The target is dynein light chain roadblock.

Target sequence: MSEVEETLKRIQSHKGVLGVIVVNQEGIPIRTTMDNATTVQYAGLLHSLTAKTRVTVRDLDPMNELYFLRIRTKKHEIMVAPDKDYLLIVVQNPSSNS

Starting binder: DEVKEALEDVIEELDYYLEEAEEKAENGNDGVNVEDAKIIKEMADDLEEEAIEEDDEEEKKLLVMLIRILAKQFYYEVFYYSN

Here is the predicted structure of the unmutated complex.
Amino acid sequence: MSEVEETLKRIQSHKGVLGVIVVNQEGIPIRTTMDNATTVQYAGLLHSLTAKTRVTVRDLDPMNELYFLRIRTKKHEIMVAPDKDYLLIVVQNPSSNS
Amino acid sequence: DEVKEALEDVIEELDYYLEEAEEKAENGNDGVNVEDAKIIKEMADDLEEEAIEEDDEEEKKLLVMLIRILAKQFYYEVFYYSN
């Protein structure tokens, strides 16, 4: 139990990381370092977007698979890493040089 | 079982990636960050040890997921971003 939480804290401690969320196959957040409202909003929207992105990648090349989805916005950079039954979502300050 | 096999596969993959990073550094390739690779491998080894001892099947799956993502992040950061 504490090792998963400790690893999420290590990720959270990296410079520029604002939050870390783990989402299950159904889009339900199961671990988070962010407030509940933000967690639920991000989990639902990014789970839906990731599912469509995986389909798009497979439609472009059936032998391919989605490794990372990175979204750069005015305020944040969001990294989504799907792995089997889970998604890891990392919300960061946008940084290209530091 | 399935968790044990997944762990063995991922750790072997990480060992392979670390070996590649060390070879590139020995060949004078300054773009390879061997120190970060070692830190990531150490984290993965710690998580593997905990996953083996974990009784809760769901926690085991979460630990395996974290190890896999660390391996993908390592490969991406060391070989893709640095080029």

All structures and binding effects described here were predicted by computer, and none was measured at the bench.

The first mutant combined E50D, E58D and E59Y. In the starting binder, which served as the baseline, Glu50 sat against the target's like-charged Glu3, Glu58 grazed target Tyr86, and Glu59 formed a salt bridge with target Arg31. The mutant ranked lower and was dropped. It could not be placed reliably on the target, but tyrosine's inability to keep that salt bridge is one plausible cost.

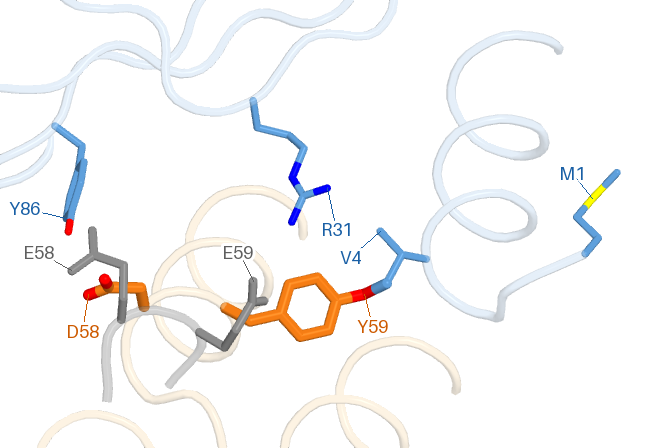
E59Y and E58D, with old side chains in gray, new ones in orange, and target Val4, Arg31 and Tyr86 in blue. Dashes in these pictures mark polar contacts in a single prediction; a bond that most other predictions lack is treated as absent in the text.

Next came M43F alone, in the binder's second helix, where methionine rested on target Arg10. Predicted affinity was essentially unchanged, so the baseline stayed. The ring touched target Arg10 and His14, and binder Gln73 picked up target Phe68, but these extra contacts apparently added little.

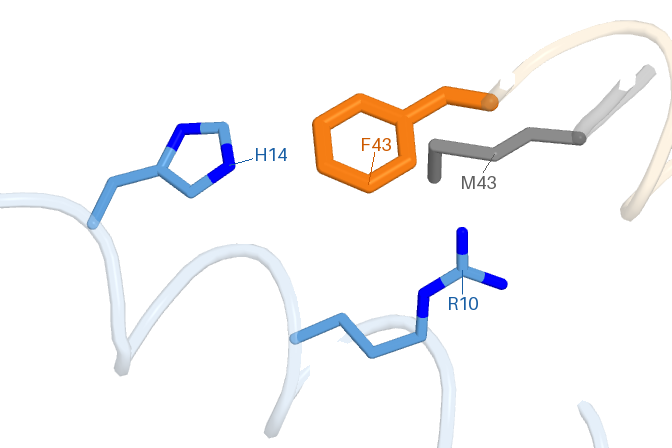
M43F beside target Arg10 and His14.

E50T, E54A and L62F were tried together. Binder Glu50 faced target Glu3, the loop residue Glu54 had no consistent partner, and Leu62, in the third helix, nestled among target Val4, Ile30 and Tyr86. Predicted affinity decreased, and the mutant was discarded. No dependable binding mode emerged; phenylalanine may have been too bulky for the leucine's spot, though its effect was not isolated.

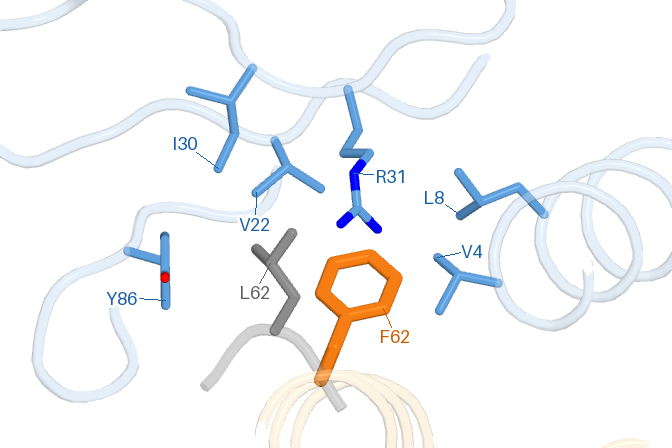
L62F among target Val4, Ile30, Arg31 and Tyr86.

The single replacement E50K reversed the charge of the binder glutamate lying against target Glu3. This ranked higher and became the baseline. Lys50 kept the packing and formed a salt bridge with that glutamate. Turning repulsion into attraction probably outweighed the lysine's closeness to the target's positive Arg10.

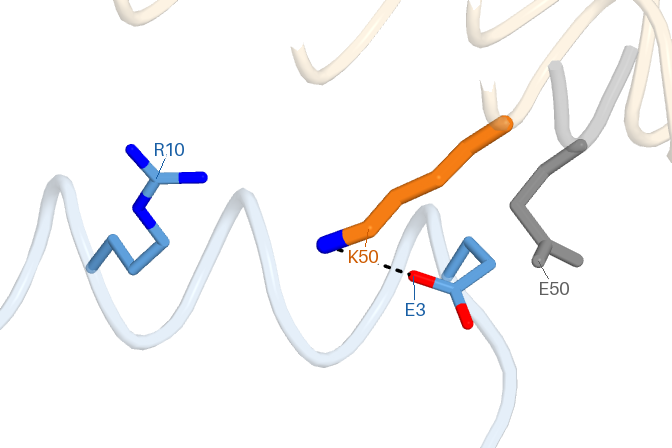
E50K with target Glu3 and Arg10.

M43F was then combined with E59D and M65F. Binder Met43 touched target Arg10, Glu59 paired with target Arg31, and Met65 lay across target Val22, Asp83 and Tyr86. Predicted affinity increased, and all three were carried forward. Phe43 now covered Thr7, Arg10 and Ile11 on the target's helix, Asp59 kept the salt bridge while touching target Val4, and Phe65 spanned the target's strand residues Asp83, Tyr86, Leu87 and Leu88. Elsewhere, binder Lys50 gained a salt bridge to target Glu6, while Ile69 lost target Asp83 and Leu88. The broad rings may have fitted these surfaces better than flexible methionines, but M43F alone had made no difference earlier, and no single replacement can take the credit.

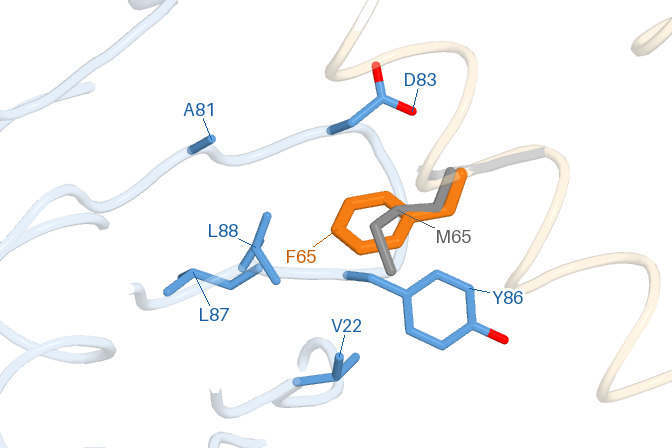
M65F with target Val22, Asp83, Tyr86, Leu87 and Leu88.

Another mutant carried E48L, K61R and I69V. Binder Glu48 had no lasting target contact, Lys61 brushed target Tyr86, and Ile69 met target Ala81. It ranked about level with the baseline and was not adopted. The new residues reproduced the old pattern of contacts, which probably explains the tie.

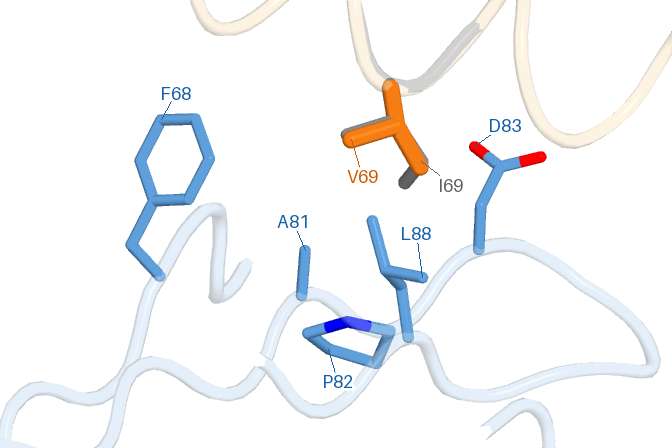
I69V near target Phe68, Ala81 and Leu88.

I40L, F43E and D59E followed. Binder Ile40 made no regular contact, Phe43 covered target Thr7, Arg10 and Ile11, and Asp59 engaged target Val4 and Arg31. Predicted affinity decreased, leaving the baseline in place. Glu43 found no steady partner, and Glu59 kept only the salt bridge. Binder Asp46, Lys50 and Leu66 also lost their respective contacts with target Arg10, Glu6 and Leu88. Exchanging the ring for a charge likely loosened the packing along the target's helix.

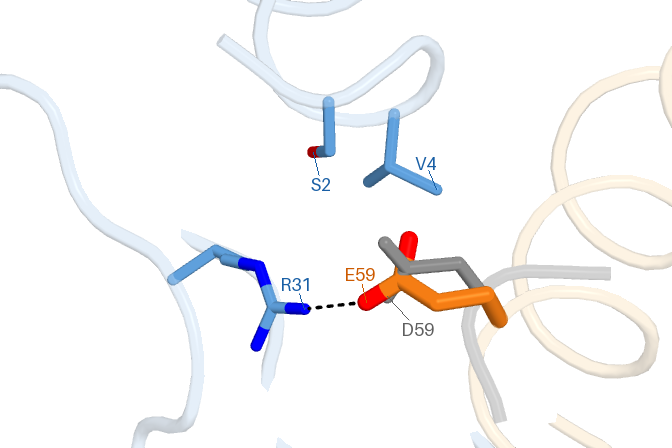
D59E with target Ser2, Val4 and Arg31.

The next set was L47I, E58H and K72F. Binder Leu47 touched target Thr7, and Glu58 skimmed target Ile30. Lys72 formed salt bridges with target Glu65 and Asp83, leaned on target Tyr67 and Phe68, and hydrogen-bonded to the backbone of target Pro82. This mutant ranked far lower and was set aside. Its placement was uncertain, but phenylalanine can supply neither the charge nor the hydrogen bond, making K72F the leading suspect.

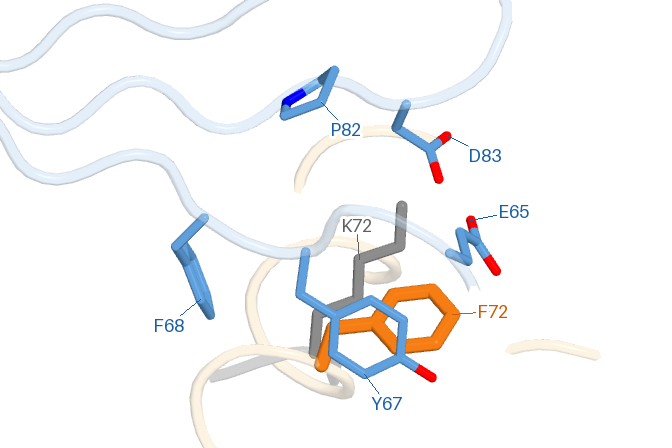
K72F laid onto the baseline's pose, with target Glu65, Tyr67, Phe68, Pro82 and Asp83.

E58Q, F65Q and R68E all fell in the binder's third helix. Glu58 only just reached target Ile30, Phe65 lay on the target's strands, and Arg68 paired with target Asp83 near target Lys84. Predicted affinity decreased sharply, so none was kept. There was no trustworthy complex to inspect, though lost aromatic packing and a new negative charge facing target Asp83 could both have hurt.

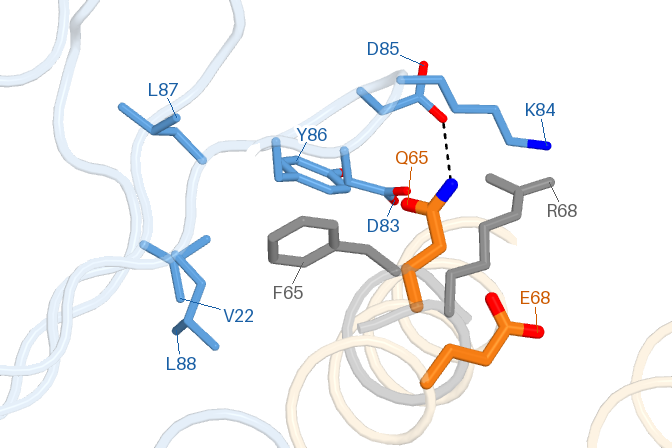
F65Q and R68E with target Asp83, Lys84, Tyr86 and Leu88.

With E54R, L63R and R68Y, the binder residues replaced were Glu54, marginally touching target Glu3; Leu63, against target Glu3 and Val4; and Arg68, paired with target Asp83. The result ranked far lower, and the baseline held. How it would sit was unresolved. Putting a charge against the target's nonpolar Val4 while removing a salt bridge may account for the drop.

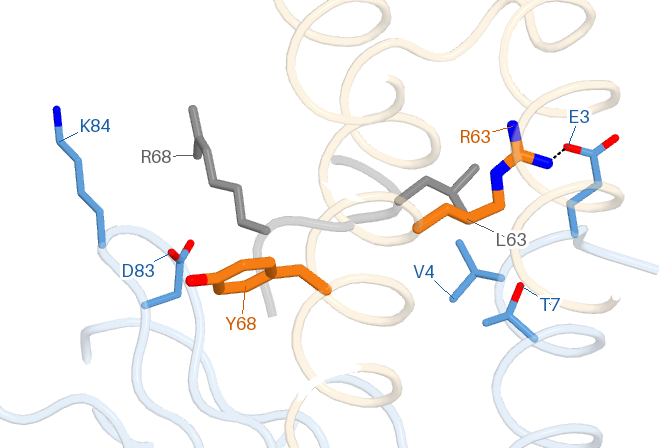
L63R and R68Y with target Glu3, Val4, Asp83 and Lys84.

Then came F43W, L66E and K72R. Binder Phe43 lay on the target's helix, Leu66 contacted target Thr7, Leu8 and Leu88, and Lys72 linked target Glu65, Pro82 and Asp83. A large decrease in predicted affinity ruled this mutant out. Its contacts could not be assigned with confidence. Burying glutamate among leucines seems the likeliest problem, although the larger tryptophan and arginine may also have fitted poorly.

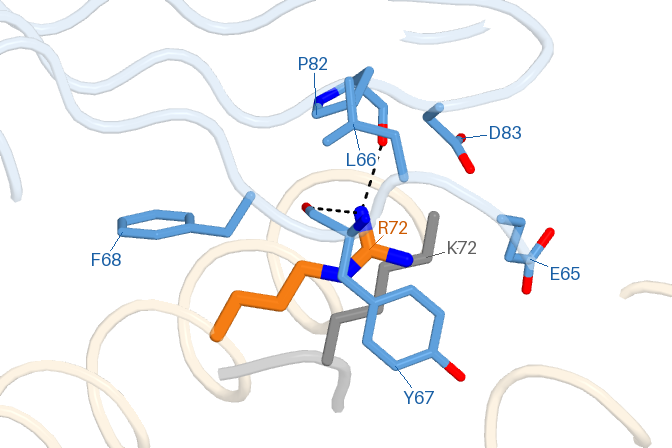
K72R near target Glu65, Phe68, Pro82 and Asp83.

E53K, L62I and Y76L went in together. Binder Glu53 had no stable partner, Leu62 sat among target Val4, Ile30, Arg31 and Tyr86, and Tyr76 touched target Phe68. The mutant ranked higher and took over as the baseline. Lys53 formed a salt bridge with target Glu3, Ile62 preserved the leucine's contacts, and Leu76 reached both Tyr67 and Phe68 in a target loop. Binder Lys61 also settled onto target Tyr86, and Ile69 onto target Phe68. Both the added charge pair and the wider hydrophobic coverage could have contributed.

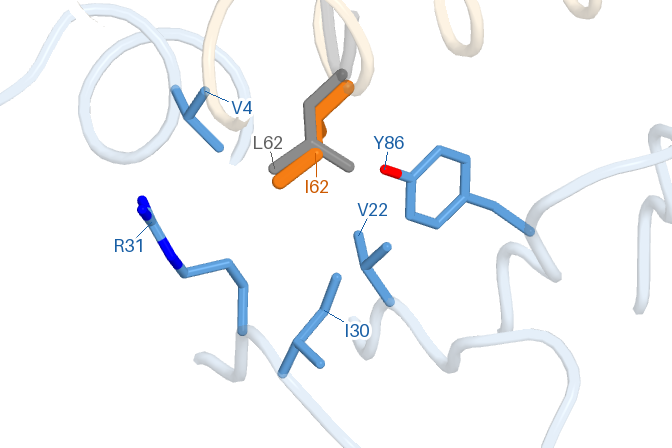
L62I among target Val4, Ile30, Arg31 and Tyr86.

E54T was tested with K61R and I69V. Binder Glu54 grazed target Glu3, Lys61 now rested on target Tyr86, and Ile69 met target Phe68 and Ala81. Predicted affinity increased, and all three were retained. The contacts do not explain why: each position kept its partners, and binder Leu63 lost target Glu3. Removing a negative charge near that glutamate may have helped, since K61R and I69V had been part of a neutral mutant, albeit on a different baseline.

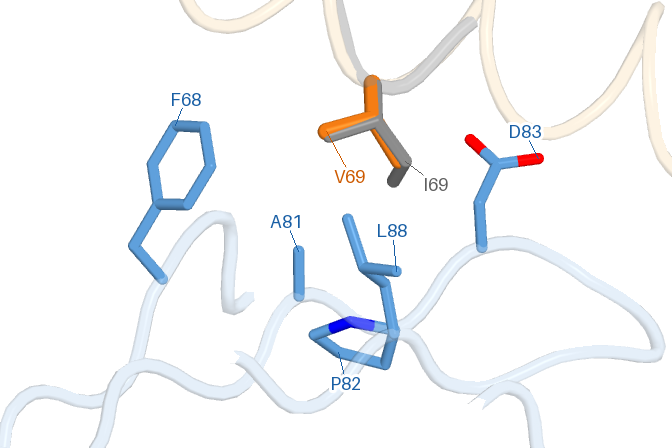
I69V with target Phe68, Ala81, Pro82 and Asp83.

F43L changed only the binder ring covering target Thr7, Arg10 and Ile11. It ranked lower, so phenylalanine stayed. Leucine reached just the arginine, as the original methionine had. Hydrophobicity alone therefore seemed insufficient. The ring's value may depend on reaching target Thr7 and Ile11, which it had not done when M43F was tried alone.

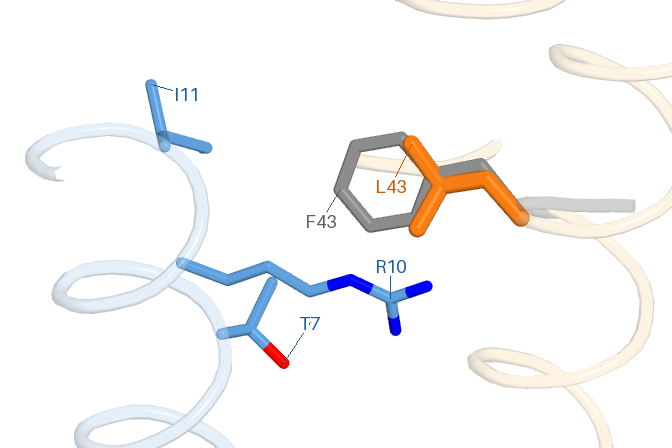
F43L beside target Thr7, Arg10 and Ile11.

D46Y, F65I and K72V replaced binder Asp46, salt-bridged to target Arg10; Phe65, spread over the target's strands; and Lys72, paired with target Glu65 and Asp83. Predicted affinity decreased steeply, and the set was rejected. No convincing arrangement was found, plausibly because salt bridges on both binder helices were removed along with a broad aromatic surface.

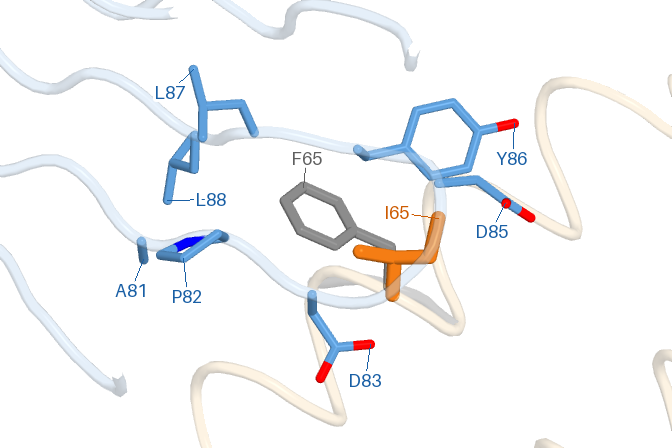
F65I overlaid on the baseline's pose, with target Asp83, Tyr86, Leu87 and Leu88.

Another combination was K53H, D59W and I62E. Binder Lys53 paired with target Glu3, Asp59 engaged target Val4 and Arg31, and Ile62 sat among target Val4, Ile30, Arg31 and Tyr86. It ranked far lower and went no further. The modelled complex was too uncertain to read, but the replacements probably disrupted charge pairs while pushing a carboxylate into a largely nonpolar patch.

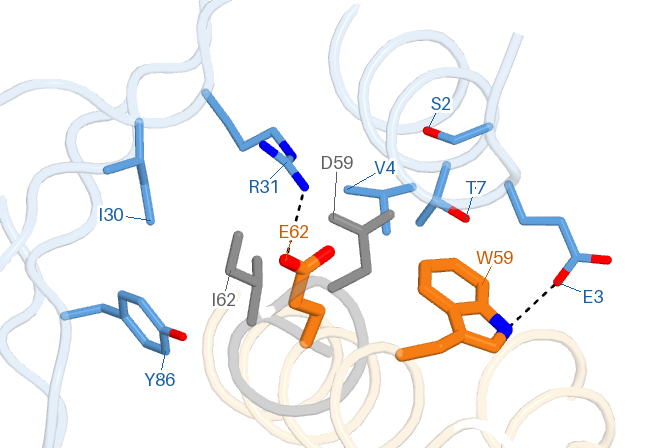
I62E and D59W with target Val4, Ile30, Arg31 and Tyr86.

D46E, K50H and L66Q came next. Binder Asp46 paired with target Arg10, Lys50 with target Glu3 and Glu6, and Leu66 lay against target Thr7 and Leu88. Predicted affinity decreased greatly, and the baseline stood. The mutant had no well-defined position on the target. Mostly neutral histidine would likely be a weak substitute for lysine, and polar glutamine a poor one for leucine.

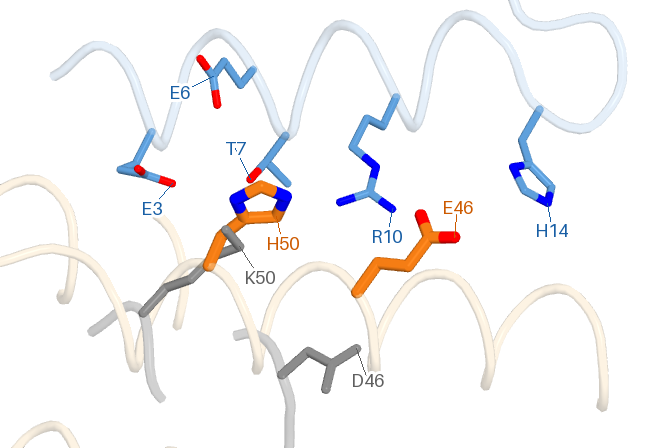
K50H and D46E with target Glu3, Glu6 and Arg10.

D46R, K50R and L63F altered the same two charged binder positions, plus Leu63, which touched target Val4. This mutant ranked lower and was not kept. Arg46 had no steady contact, while Arg50 retained the salt bridges to target Glu3 and Glu6 but sat close to target Arg10. Phe63 spread over target Glu3, Val4 and Thr7, yet binder Phe43 and Leu47 both lost that threonine, and Phe43 also lost target Arg10. Charge repulsion and crowding by the new ring are both reasonable explanations.

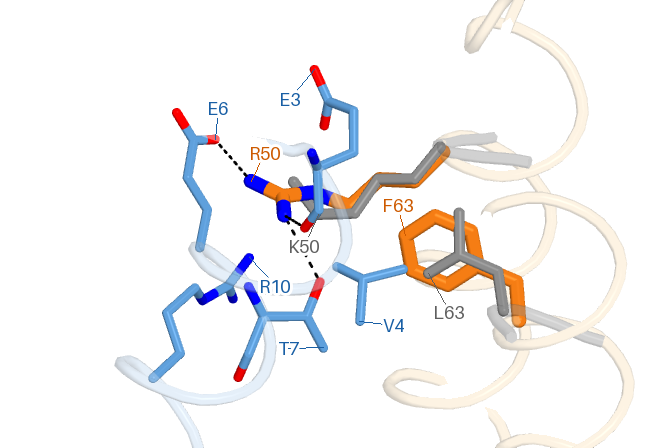
K50R and L63F with target Glu3, Val4, Glu6, Thr7 and Arg10.

In the mutant with D55E, Q73M and F74L, the outgoing binder residues Asp55 and Phe74 had no persistent target contacts, and Gln73 only brushed target Phe68. Predicted affinity increased, and the replacements were adopted. Met73 packed against that ring, while Glu55 and Leu74 remained without target partners. A nonpolar side chain probably suited the aromatic surface better, though indirect effects of the other two cannot be excluded.

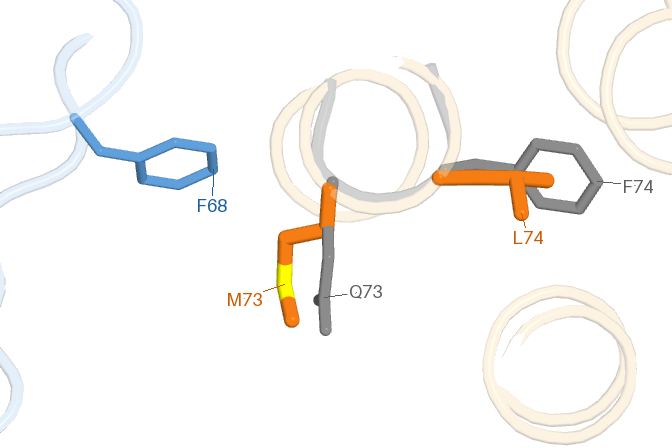
Q73M and F74L with target Phe68.

That mutant was the best overall, ranking far higher than the starting binder, and its interface was predicted with confidence.

Final binder: DEVKEALEDVIEELDYYLEEAEEKAENGNDGVNVEDAKIIKEFADDLEEKAIKTEDEEDKRILVFLIRVLAKMLYLEVFYYSN

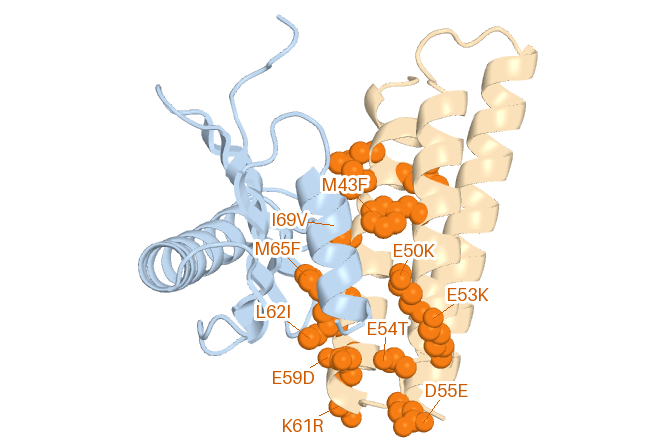
The whole final complex, with the target in pale blue, the binder in pale orange, and side chains that differ from the start as orange spheres.

For this target, the predictions favored a hydrophobic center bordered by complementary charges. On the binder's second helix, that meant Phe43 and Leu47 against the target's helix, lysines at 50 and 53 facing its Glu3 and Glu6 patch, and Asp46 opposite its Arg10. Lys50 and Phe43 had the clearest support, from single replacements; the other preferences were inferred from contacts and combined changes.

On the third helix, the favored designs placed aliphatic residues at 62, 63 and 66 around target Val4, Thr7, Ile30 and Leu88, an aromatic ring at 65 over the strands, and nonpolar residues at 69, 73 and 76 around target Phe68. They also kept an acid at 59 for target Arg31, Arg68 beside target Asp83, and Lys72 for target Glu65, Asp83 and the Pro82 backbone. The predictions argued against polar or charged side chains at binder positions 43, 62, 63, 65 and 66, against giving up Lys72, and against facing target Glu3, Arg10 or Asp83 with a like charge.